# Nanobody design against a Lactobacillaceae DUF3168 domain-containing protein

Target sequence: MKTPDQELFDFFYKASLDLGYSTYDHLEMDDIPYPFVVVSDTQIVQDPNKTAIAANVSVTIDVWGNQKQRQTVSKMLNSLLQAARKLDTTTSYQWAIRNQASSPRIIGDTSTGSFLFHGILDVEMKLI

Starting nanobody (VHH): EVQLVESGGGLVQAGGSLRLSCVASGIGANVDNMAWYRQPPGNERDWVATIYRTGITYADSVKGRFTVSRDNAKNTLYLQMNSLEPEDTATYYCWDNDKKIWGQGTLVTVSS

Here is the predicted structure of the unmutated complex.
Amino acid sequence: MKTPDQELFDFFYKASLDLGYSTYDHLEMDDIPYPFVVVSDTQIVQDPNKTAIAANVSVTIDVWGNQKQRQTVSKMLNSLLQAARKLDTTTSYQWAIRNQASSPRIIGDTSTGSFLFHGILDVEMKLI
Amino acid sequence: EVQLVESGGGLVQAGGSLRLSCVASGIGANVDNMAWYRQPPGNERDWVATIYRTGITYADSVKGRFTVSRDNAKNTLYLQMNSLEPEDTATYYCWDNDKKIWGQGTLVTVSS
Repeated sequence: MKTPDQELFDFFYKASLDLGYSTYDHLEMDDIPYPFVVVSDTQIVQDPNKTAIAANVSVTIDVWGNQKQRQTVSKMLNSLLQAARKLDTTTSYQWAIRNQASSPRIIGDTSTGSFLFHGILDVEMKLI
Repeated sequence: EVQLVESGGGLVQAGGSLRLSCVASGIGANVDNMAWYRQPPGNERDWVATIYRTGITYADSVKGRFTVSRDNAKNTLYLQMNSLEPEDTATYYCWDNDKKIWGQGTLVTVSS
């Protein structure tokens, strides 16, 4: 039986692939052609005002595009957000999205020496 | 030791159609997780389409005109290009998302 964070990671990794996106869990090389998706490790986040049973799980999804692909990155983020909004159950767990804690943004990035669009989607899901 | 070889490029008039092939060969070759890119003369490579199993997504500039398909028995990826426009002129490359390798490219020229 997989942990909640592993099932959530697996859901988003598969959802991204099924949408037809180049999808990775980490980057081994610099020359991956744009656009692509990176699904990062998940994190269990306990609600400080509730018992340990009321756990939240977050995942960060990164979408990268070159200077011509801002609209493509935006569409990819929205599609992944819609997949999160439709998630009801995984194999072992039931989920509800926390919409106010789940939003996409796009920033410019020059850290690699070329201008890139970096789409960031932080999704937080409540275990039911 | 997987290699990708594109073919089917050539000269075509605007409004015409062309079908490109990308054959994957070598031990472990498959066309499960692939993409098409194109490089217009004097420009950077542009994304065209990505396919994973049955999931396919297209760049907006080609949606409705181009169709990706494959034949797993032949380890071959296809790009059917319809309603070609002069701005579709480019060298077309296939990319294997898993093995992180490029093909050599095939030139498509669309005349007005």

The site on this DUF3168 protein took in the target's Leu17 to Tyr24, a loop running from Glu28 to Pro35, and residues from Gln67 to Lys75. The nanobody's CDR2 lay over the target's Leu17, Gly20 and Tyr21, while CDR3 reached Ser22, Tyr24, Met29, Ile32 and Pro33. Its framework also contributed, with aromatic side chains against the target's Pro33 to Pro35 and salt bridges to Lys68 and Lys75.

All structures, and the effect of every swap, were inferred by computation rather than measured. Each mutant was built on the best design so far, called the working design, and compared with it. Numbering is sequential along each chain and follows no antibody scheme.

## CDR2 and the target's Leu17 to Tyr21

With G55P, recognition of the target was predicted to deteriorate sharply. Gly55, in CDR2, had only grazed the target's Asp18 and Gly20, and the mutant had no reliable pose. Glycine allows backbone angles that proline forbids, so the ring may have distorted the loop.

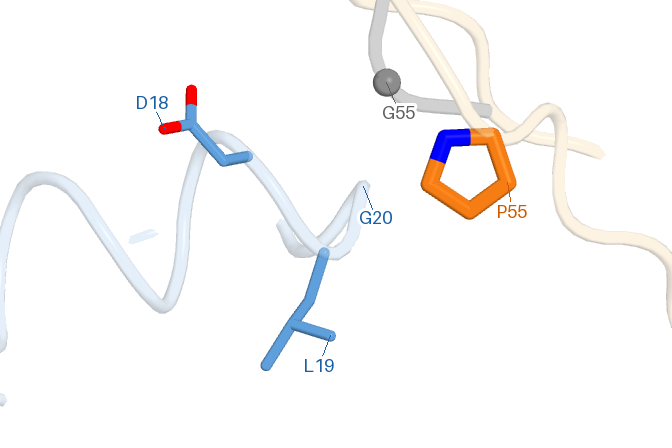
G55P beside the target's Asp18, Leu19 and Gly20, with the old side chain in gray, the new one in orange and target residues in blue. Here and below, any dashes link polar atoms that lie close in one sampled model; the description keeps to bonds found in a majority of the models.

N30S and Y52I together seemed to enhance predicted affinity greatly, and this mutant became the working design. Position 30, in CDR1, made no lasting contact as either residue. In CDR2, Tyr52 had rested on the target's Leu17, and Ile52 touched both Leu17 and Gly20. The binder's Thr57 gained a hydrogen bond to the backbone of Gly20, while its Thr50 lost its packing there. A compact, branched side chain may have let the loop settle closer, although neither swap was tested alone.

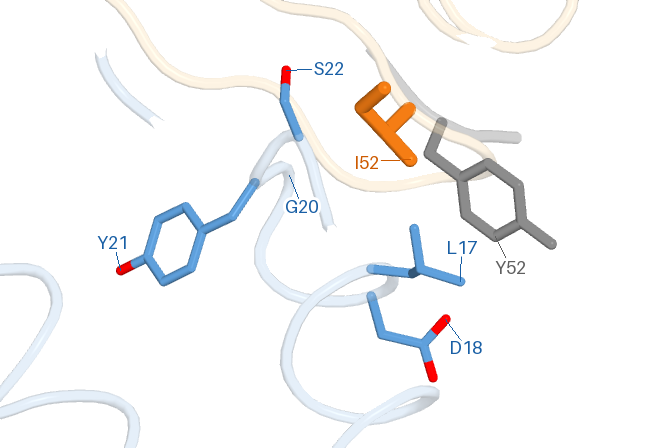
Y52I with the target's Leu17, Gly20 and Tyr21.

The binder bearing G55Y and T57D fell far short of the working design in the prediction. Gly55 had skimmed the target's Leu17 to Gly20, and Thr57 had hydrogen-bonded to the Gly20 backbone while lying against Gly20 and Tyr21. No dependable pose remained. A bulky ring in a tight spot or a negative charge near backbone carbonyls could each have been responsible.

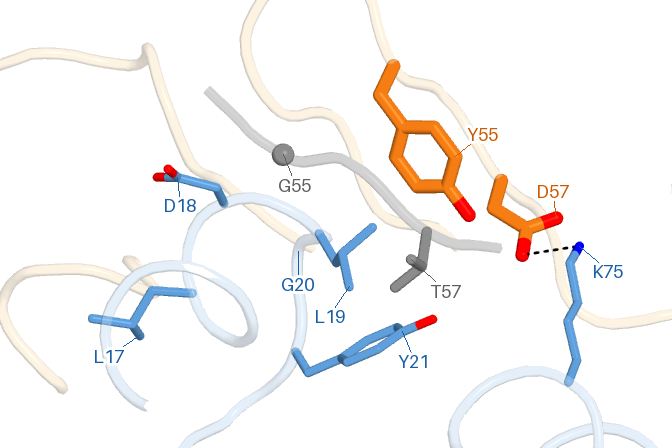
G55Y and T57D near the target's Leu17 to Tyr21.

G55A read as a gain for predicted binding and was carried forward. Ala55 brushed the same target residues as glycine, Leu17 to Gly20, so the contacts did not explain the gain. A methyl group may have steadied the loop while taking up little room.

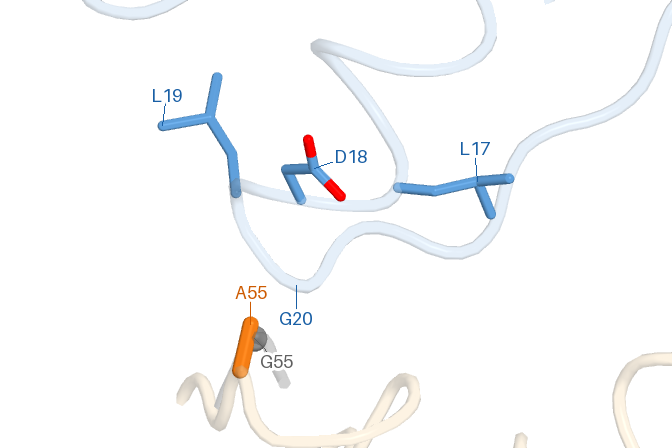
G55A next to the target's Leu17, Asp18, Leu19 and Gly20.

When T57S was modeled, the complex was essentially unaffected, and Thr57 stayed. Serine kept the hydrogen bond to the target's Gly20 backbone and the contact with Tyr21, giving up only the packing against Gly20. Threonine's methyl group therefore appeared dispensable.

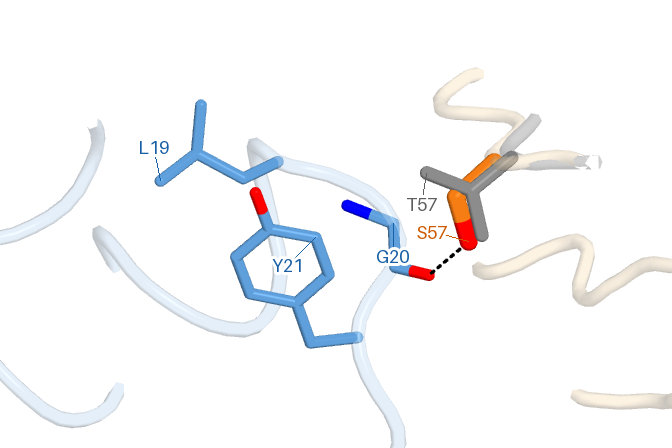
T57S with the target's Leu19, Gly20 and Tyr21.

A55V combined with W95L seemed to hurt predicted binding badly, and the mutant could not be placed with confidence. Ala55 had lightly touched the target's Leu17 to Gly20, and Trp95, in CDR3, had lain against Pro33. Valine may have crowded the first site, or leucine may have been a poor substitute for a flat ring against proline. The two effects could not be separated.

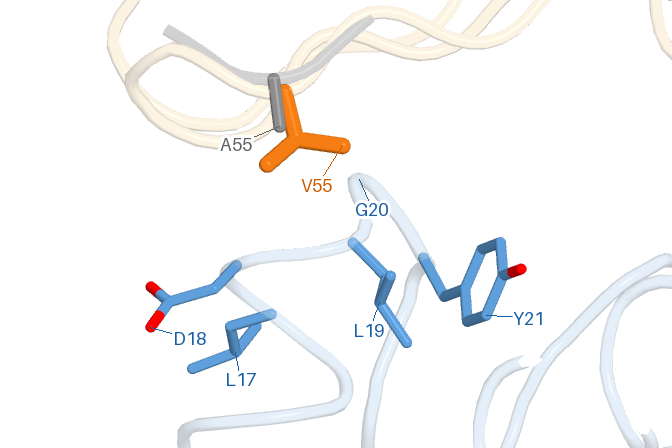
A55V, laid onto the earlier design's pose, with the target's Leu17 to Tyr21.

With A55P, predicted recognition deteriorated steeply. Alanine's slight contact with the target's Leu17 to Gly20 gave way to an uncertain pose. Proline had now done poorly here in two backgrounds, suggesting that the loop needed a backbone shape or an amide hydrogen that proline cannot supply.

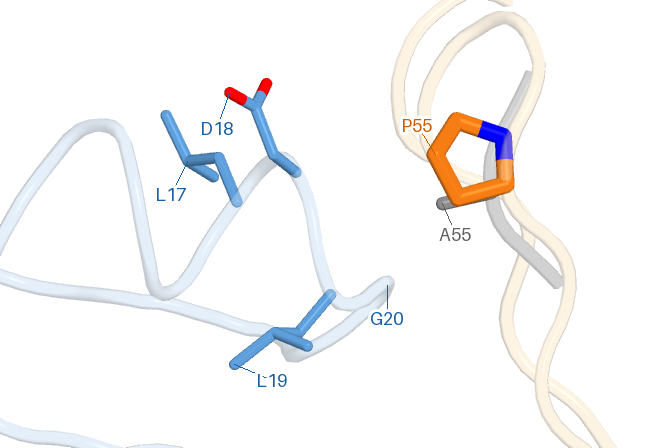
A55P, laid onto the earlier design's pose, beside the target's Leu17 to Gly20.

## Around the target's Tyr21 and Ser22

N97D appeared to diminish predicted affinity severely, leaving no trustworthy pose. Asn97, in CDR3, had sat against the target's Ser22 and hydrogen-bonded to it. Aspartate has nearly the same shape, but its side chain cannot donate a hydrogen bond and its charge is costly to bury. Either difference could account for the loss.

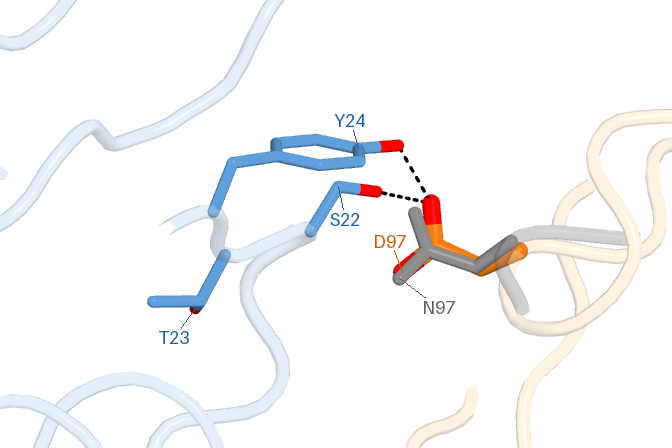
N97D with the target's Ser22, Thr23 and Tyr24.

The binder bearing T50L was predicted to underperform the working design by a wide margin. Thr50, in CDR2, had been only just in touch with the target's Gly20 and Ser22, and with leucine no convincing pose emerged. The light contact evidently did not mean there was space to fill, and the larger side chain may have held the surfaces apart.

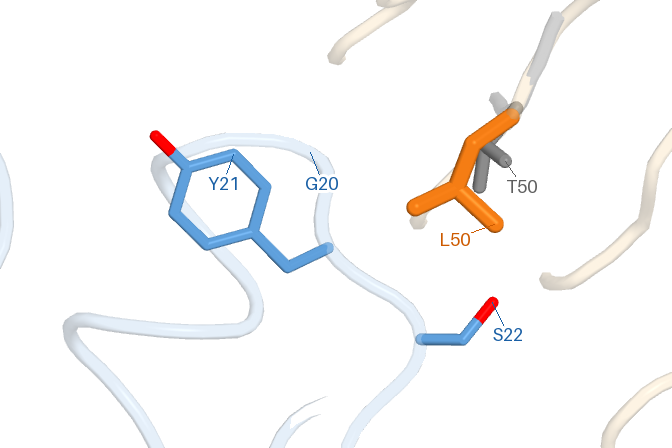
T50L, laid onto the earlier design's pose, with the target's Gly20, Tyr21 and Ser22.

R53K with T57Y amounted to a heavy loss for predicted binding, with no reliable pose. Arg53, in CDR2, had no lasting contact with the target, and lysine preserved its charge. Thr57 had supplied the hydrogen bond to the target's Gly20 and contact with Gly20 and Tyr21, a close fit that tyrosine could hardly reproduce. That made T57Y the likelier cause, though it was not isolated.

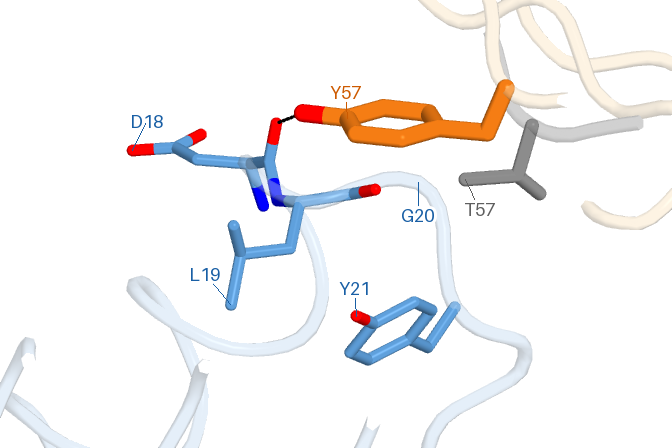
T57Y near the target's Asp18 to Tyr21.

## CDR3 and the target's Tyr24 to Ile32

When K100E was modeled, the complex was strongly destabilized and its pose became uncertain. Lys100, in CDR3, had lain across the target's Tyr24, Met29 and Ile32, presumably using its hydrocarbon stem. Glutamate offered less nonpolar surface and would have brought a negative charge close to the target's Glu28.

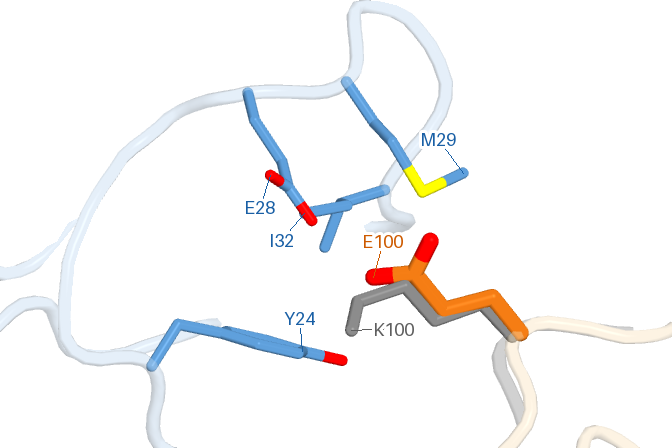
K100E, laid onto the earlier design's pose, with the target's Tyr24, Glu28, Met29 and Ile32.

K100L seemed to help predicted binding, and it joined the working design. Leu100 kept lysine's contacts with the target's Tyr24 and Met29 and exchanged Ile32 for Glu28. This largely hydrophobic patch apparently had no need of a positive charge, and leucine could cover it without drawing a charged group away from water.

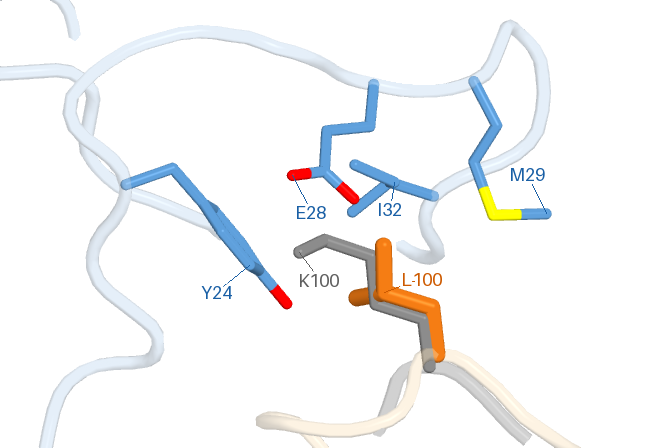
K100L against the target's Tyr24, Glu28, Met29 and Ile32.

## The CDR2 rim and the CDR3 patch

With T57N, recognition was predicted to continue much as before, so threonine was retained. Asn57 hydrogen-bonded to the backbone of the target's Leu19 as well as Gly20 and still touched Tyr21, but no longer packed against Gly20. The extra bond brought no evident benefit. Threonine, serine and asparagine all seemed to serve as small, neutral partners for the target's backbone.

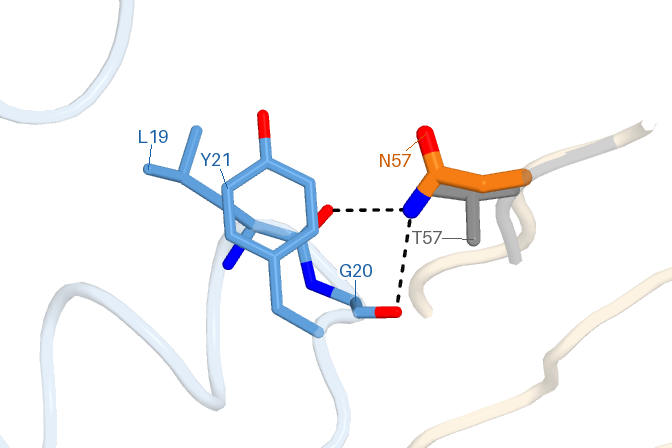
T57N with the target's Leu19, Gly20 and Tyr21.

R53G seemed to leave predicted affinity intact and was not adopted. Neither arginine nor glycine held a steady contact with the target, which fit with the whole side chain being expendable.

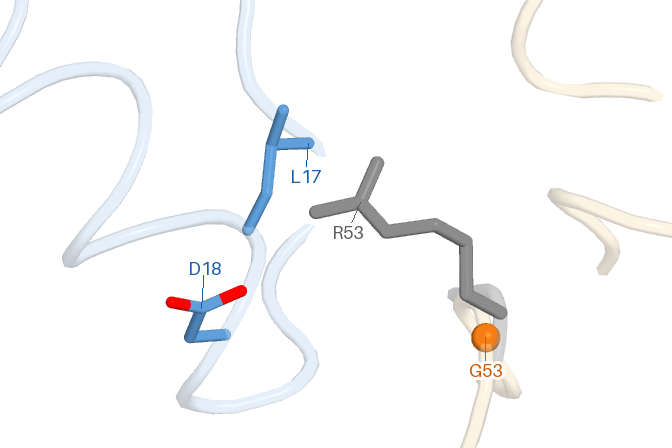
R53G, with the target's Leu17 and Asp18.

The binder bearing L100P underperformed the working design in the prediction. Leucine had covered the target's Tyr24, Glu28 and Met29, whereas proline kept no stable contact. The binder's Trp95 picked up the target's Ile32 and its Asn97 settled against Ser22, but these apparently did not make up for the uncovered patch.

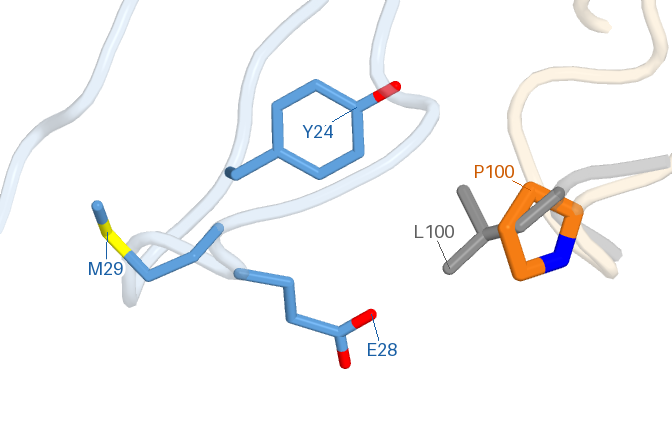
L100P with the target's Tyr24, Glu28 and Met29.

I52L with A55T came out as a large loss for predicted binding. Leu52 touched the same target residues as isoleucine: Leu17, Gly20 and Tyr21. Where alanine had only skimmed the surface, Thr55 pressed against the target's Asp18 and Gly20 and hydrogen-bonded to the Asp18 backbone. The binder's Asn97 gained packing on Ser22, but its Thr57 lost Tyr21. The new contacts may have come at the cost of CDR2's seating, though neither swap could be singled out.

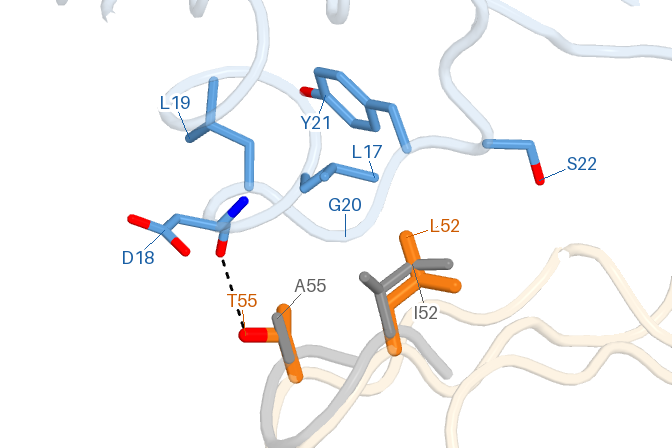
I52L and A55T along the target's Leu17 to Ser22.

When R53F was modeled, the complex was greatly destabilized and the binder shifted on the target. Phe53, like arginine, made no lasting contact, so direct contacts gave no explanation. An exposed aromatic ring may have altered the loop or favored another placement.

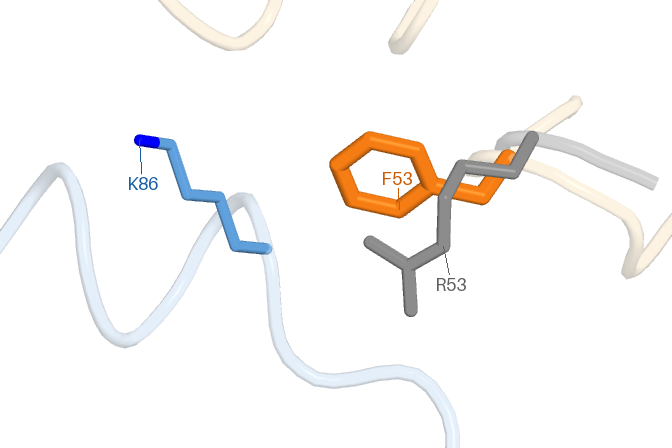
R53F, with the old binder laid onto the new pose and the target's Lys86 drawn.

I52V together with L100P seemed to hurt predicted binding. Val52 kept the target's Leu17 and Gly20 but lost Tyr21, and Pro100 touched only Met29 of leucine's three partners. The binder's Trp95 gained the target's Ile32, and its Asn97 packed against Ser22 and Tyr24. Since L100P had caused a similar decline alone, it probably accounted for this one.

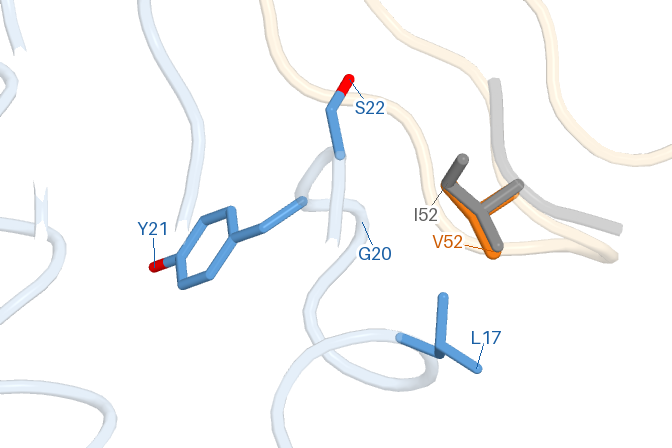
I52V with the target's Leu17, Gly20, Tyr21 and Ser22.

With I52V and R53T, predicted recognition stayed about the same, and the working design was kept. Val52 again held the target's Leu17 and Gly20 without Tyr21, Thr53 made no more contact than arginine had, and the binder's Asn97 gained packing on the target's Ser22. Valine thus looked adequate at position 52, at least alongside Thr53.

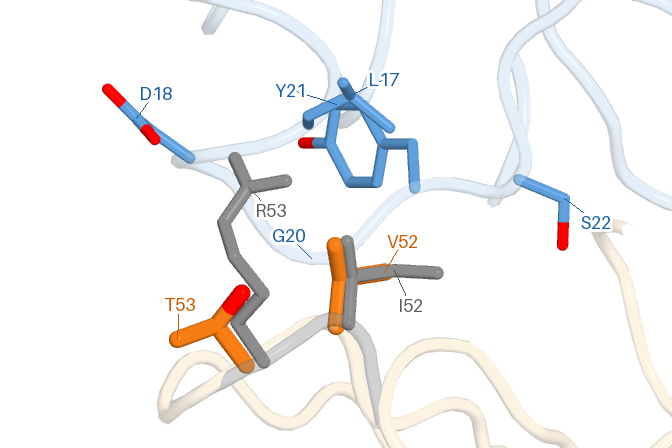
I52V and R53T near the target's Leu17, Asp18, Gly20 and Tyr21.

## The whole interface

The best design carried N30S, Y52I, G55A and K100L. It was predicted to bind far better than the starting nanobody, and its interface was modeled with confidence.

Final sequence: EVQLVESGGGLVQAGGSLRLSCVASGIGASVDNMAWYRQPPGNERDWVATIIRTAITYADSVKGRFTVSRDNAKNTLYLQMNSLEPEDTATYYCWDNDKLIWGQGTLVTVSS

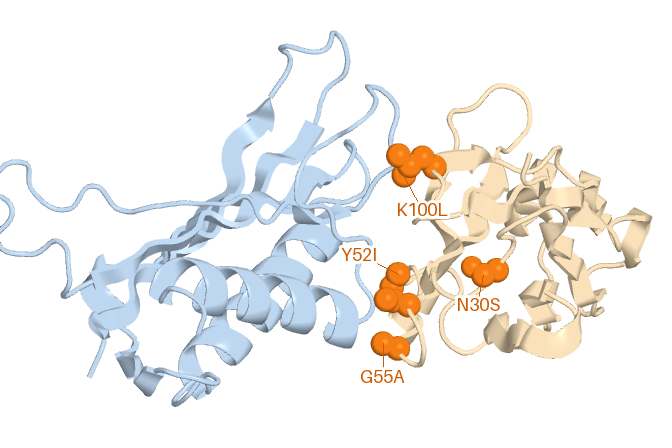
The final complex, with the target in pale blue, the binder in pale orange and the side chains that differ from the start as orange spheres.

## What this target wants from a binder

The predictions favored a compact CDR2 lying close against the target's Leu17 to Tyr21. That meant a branched hydrophobic residue at binder position 52 (isoleucine, or probably valine), alanine at 55, and a small, neutral hydrogen-bond donor at 57 for the target's Gly20 backbone. Position 50 did better with threonine than with leucine. In CDR3, they favored asparagine at 97 for the target's Ser22 and Tyr24, and leucine at 100 over Tyr24, Glu28 and Met29.

The rest of the modeled interface came from the binder's Tyr37, Trp47, Trp95 and Trp102 against the target's Pro33 to Pro35, and from salt bridges joining its Asp46 and Asp60 to the target's Lys68 and Lys75. None of these was changed on its own, so their importance rests on the structure. The binder's Lys63 also sat near the target's Lys75, a like-charge pairing that went untested.

The predictions argued against proline at 55 or 100, acidic residues at 97 or 100, and phenylalanine at the otherwise tolerant position 53. Anything larger than alanine at 55, and aspartate or tyrosine at 57, also looked risky, although apart from proline these were seen only in double mutants.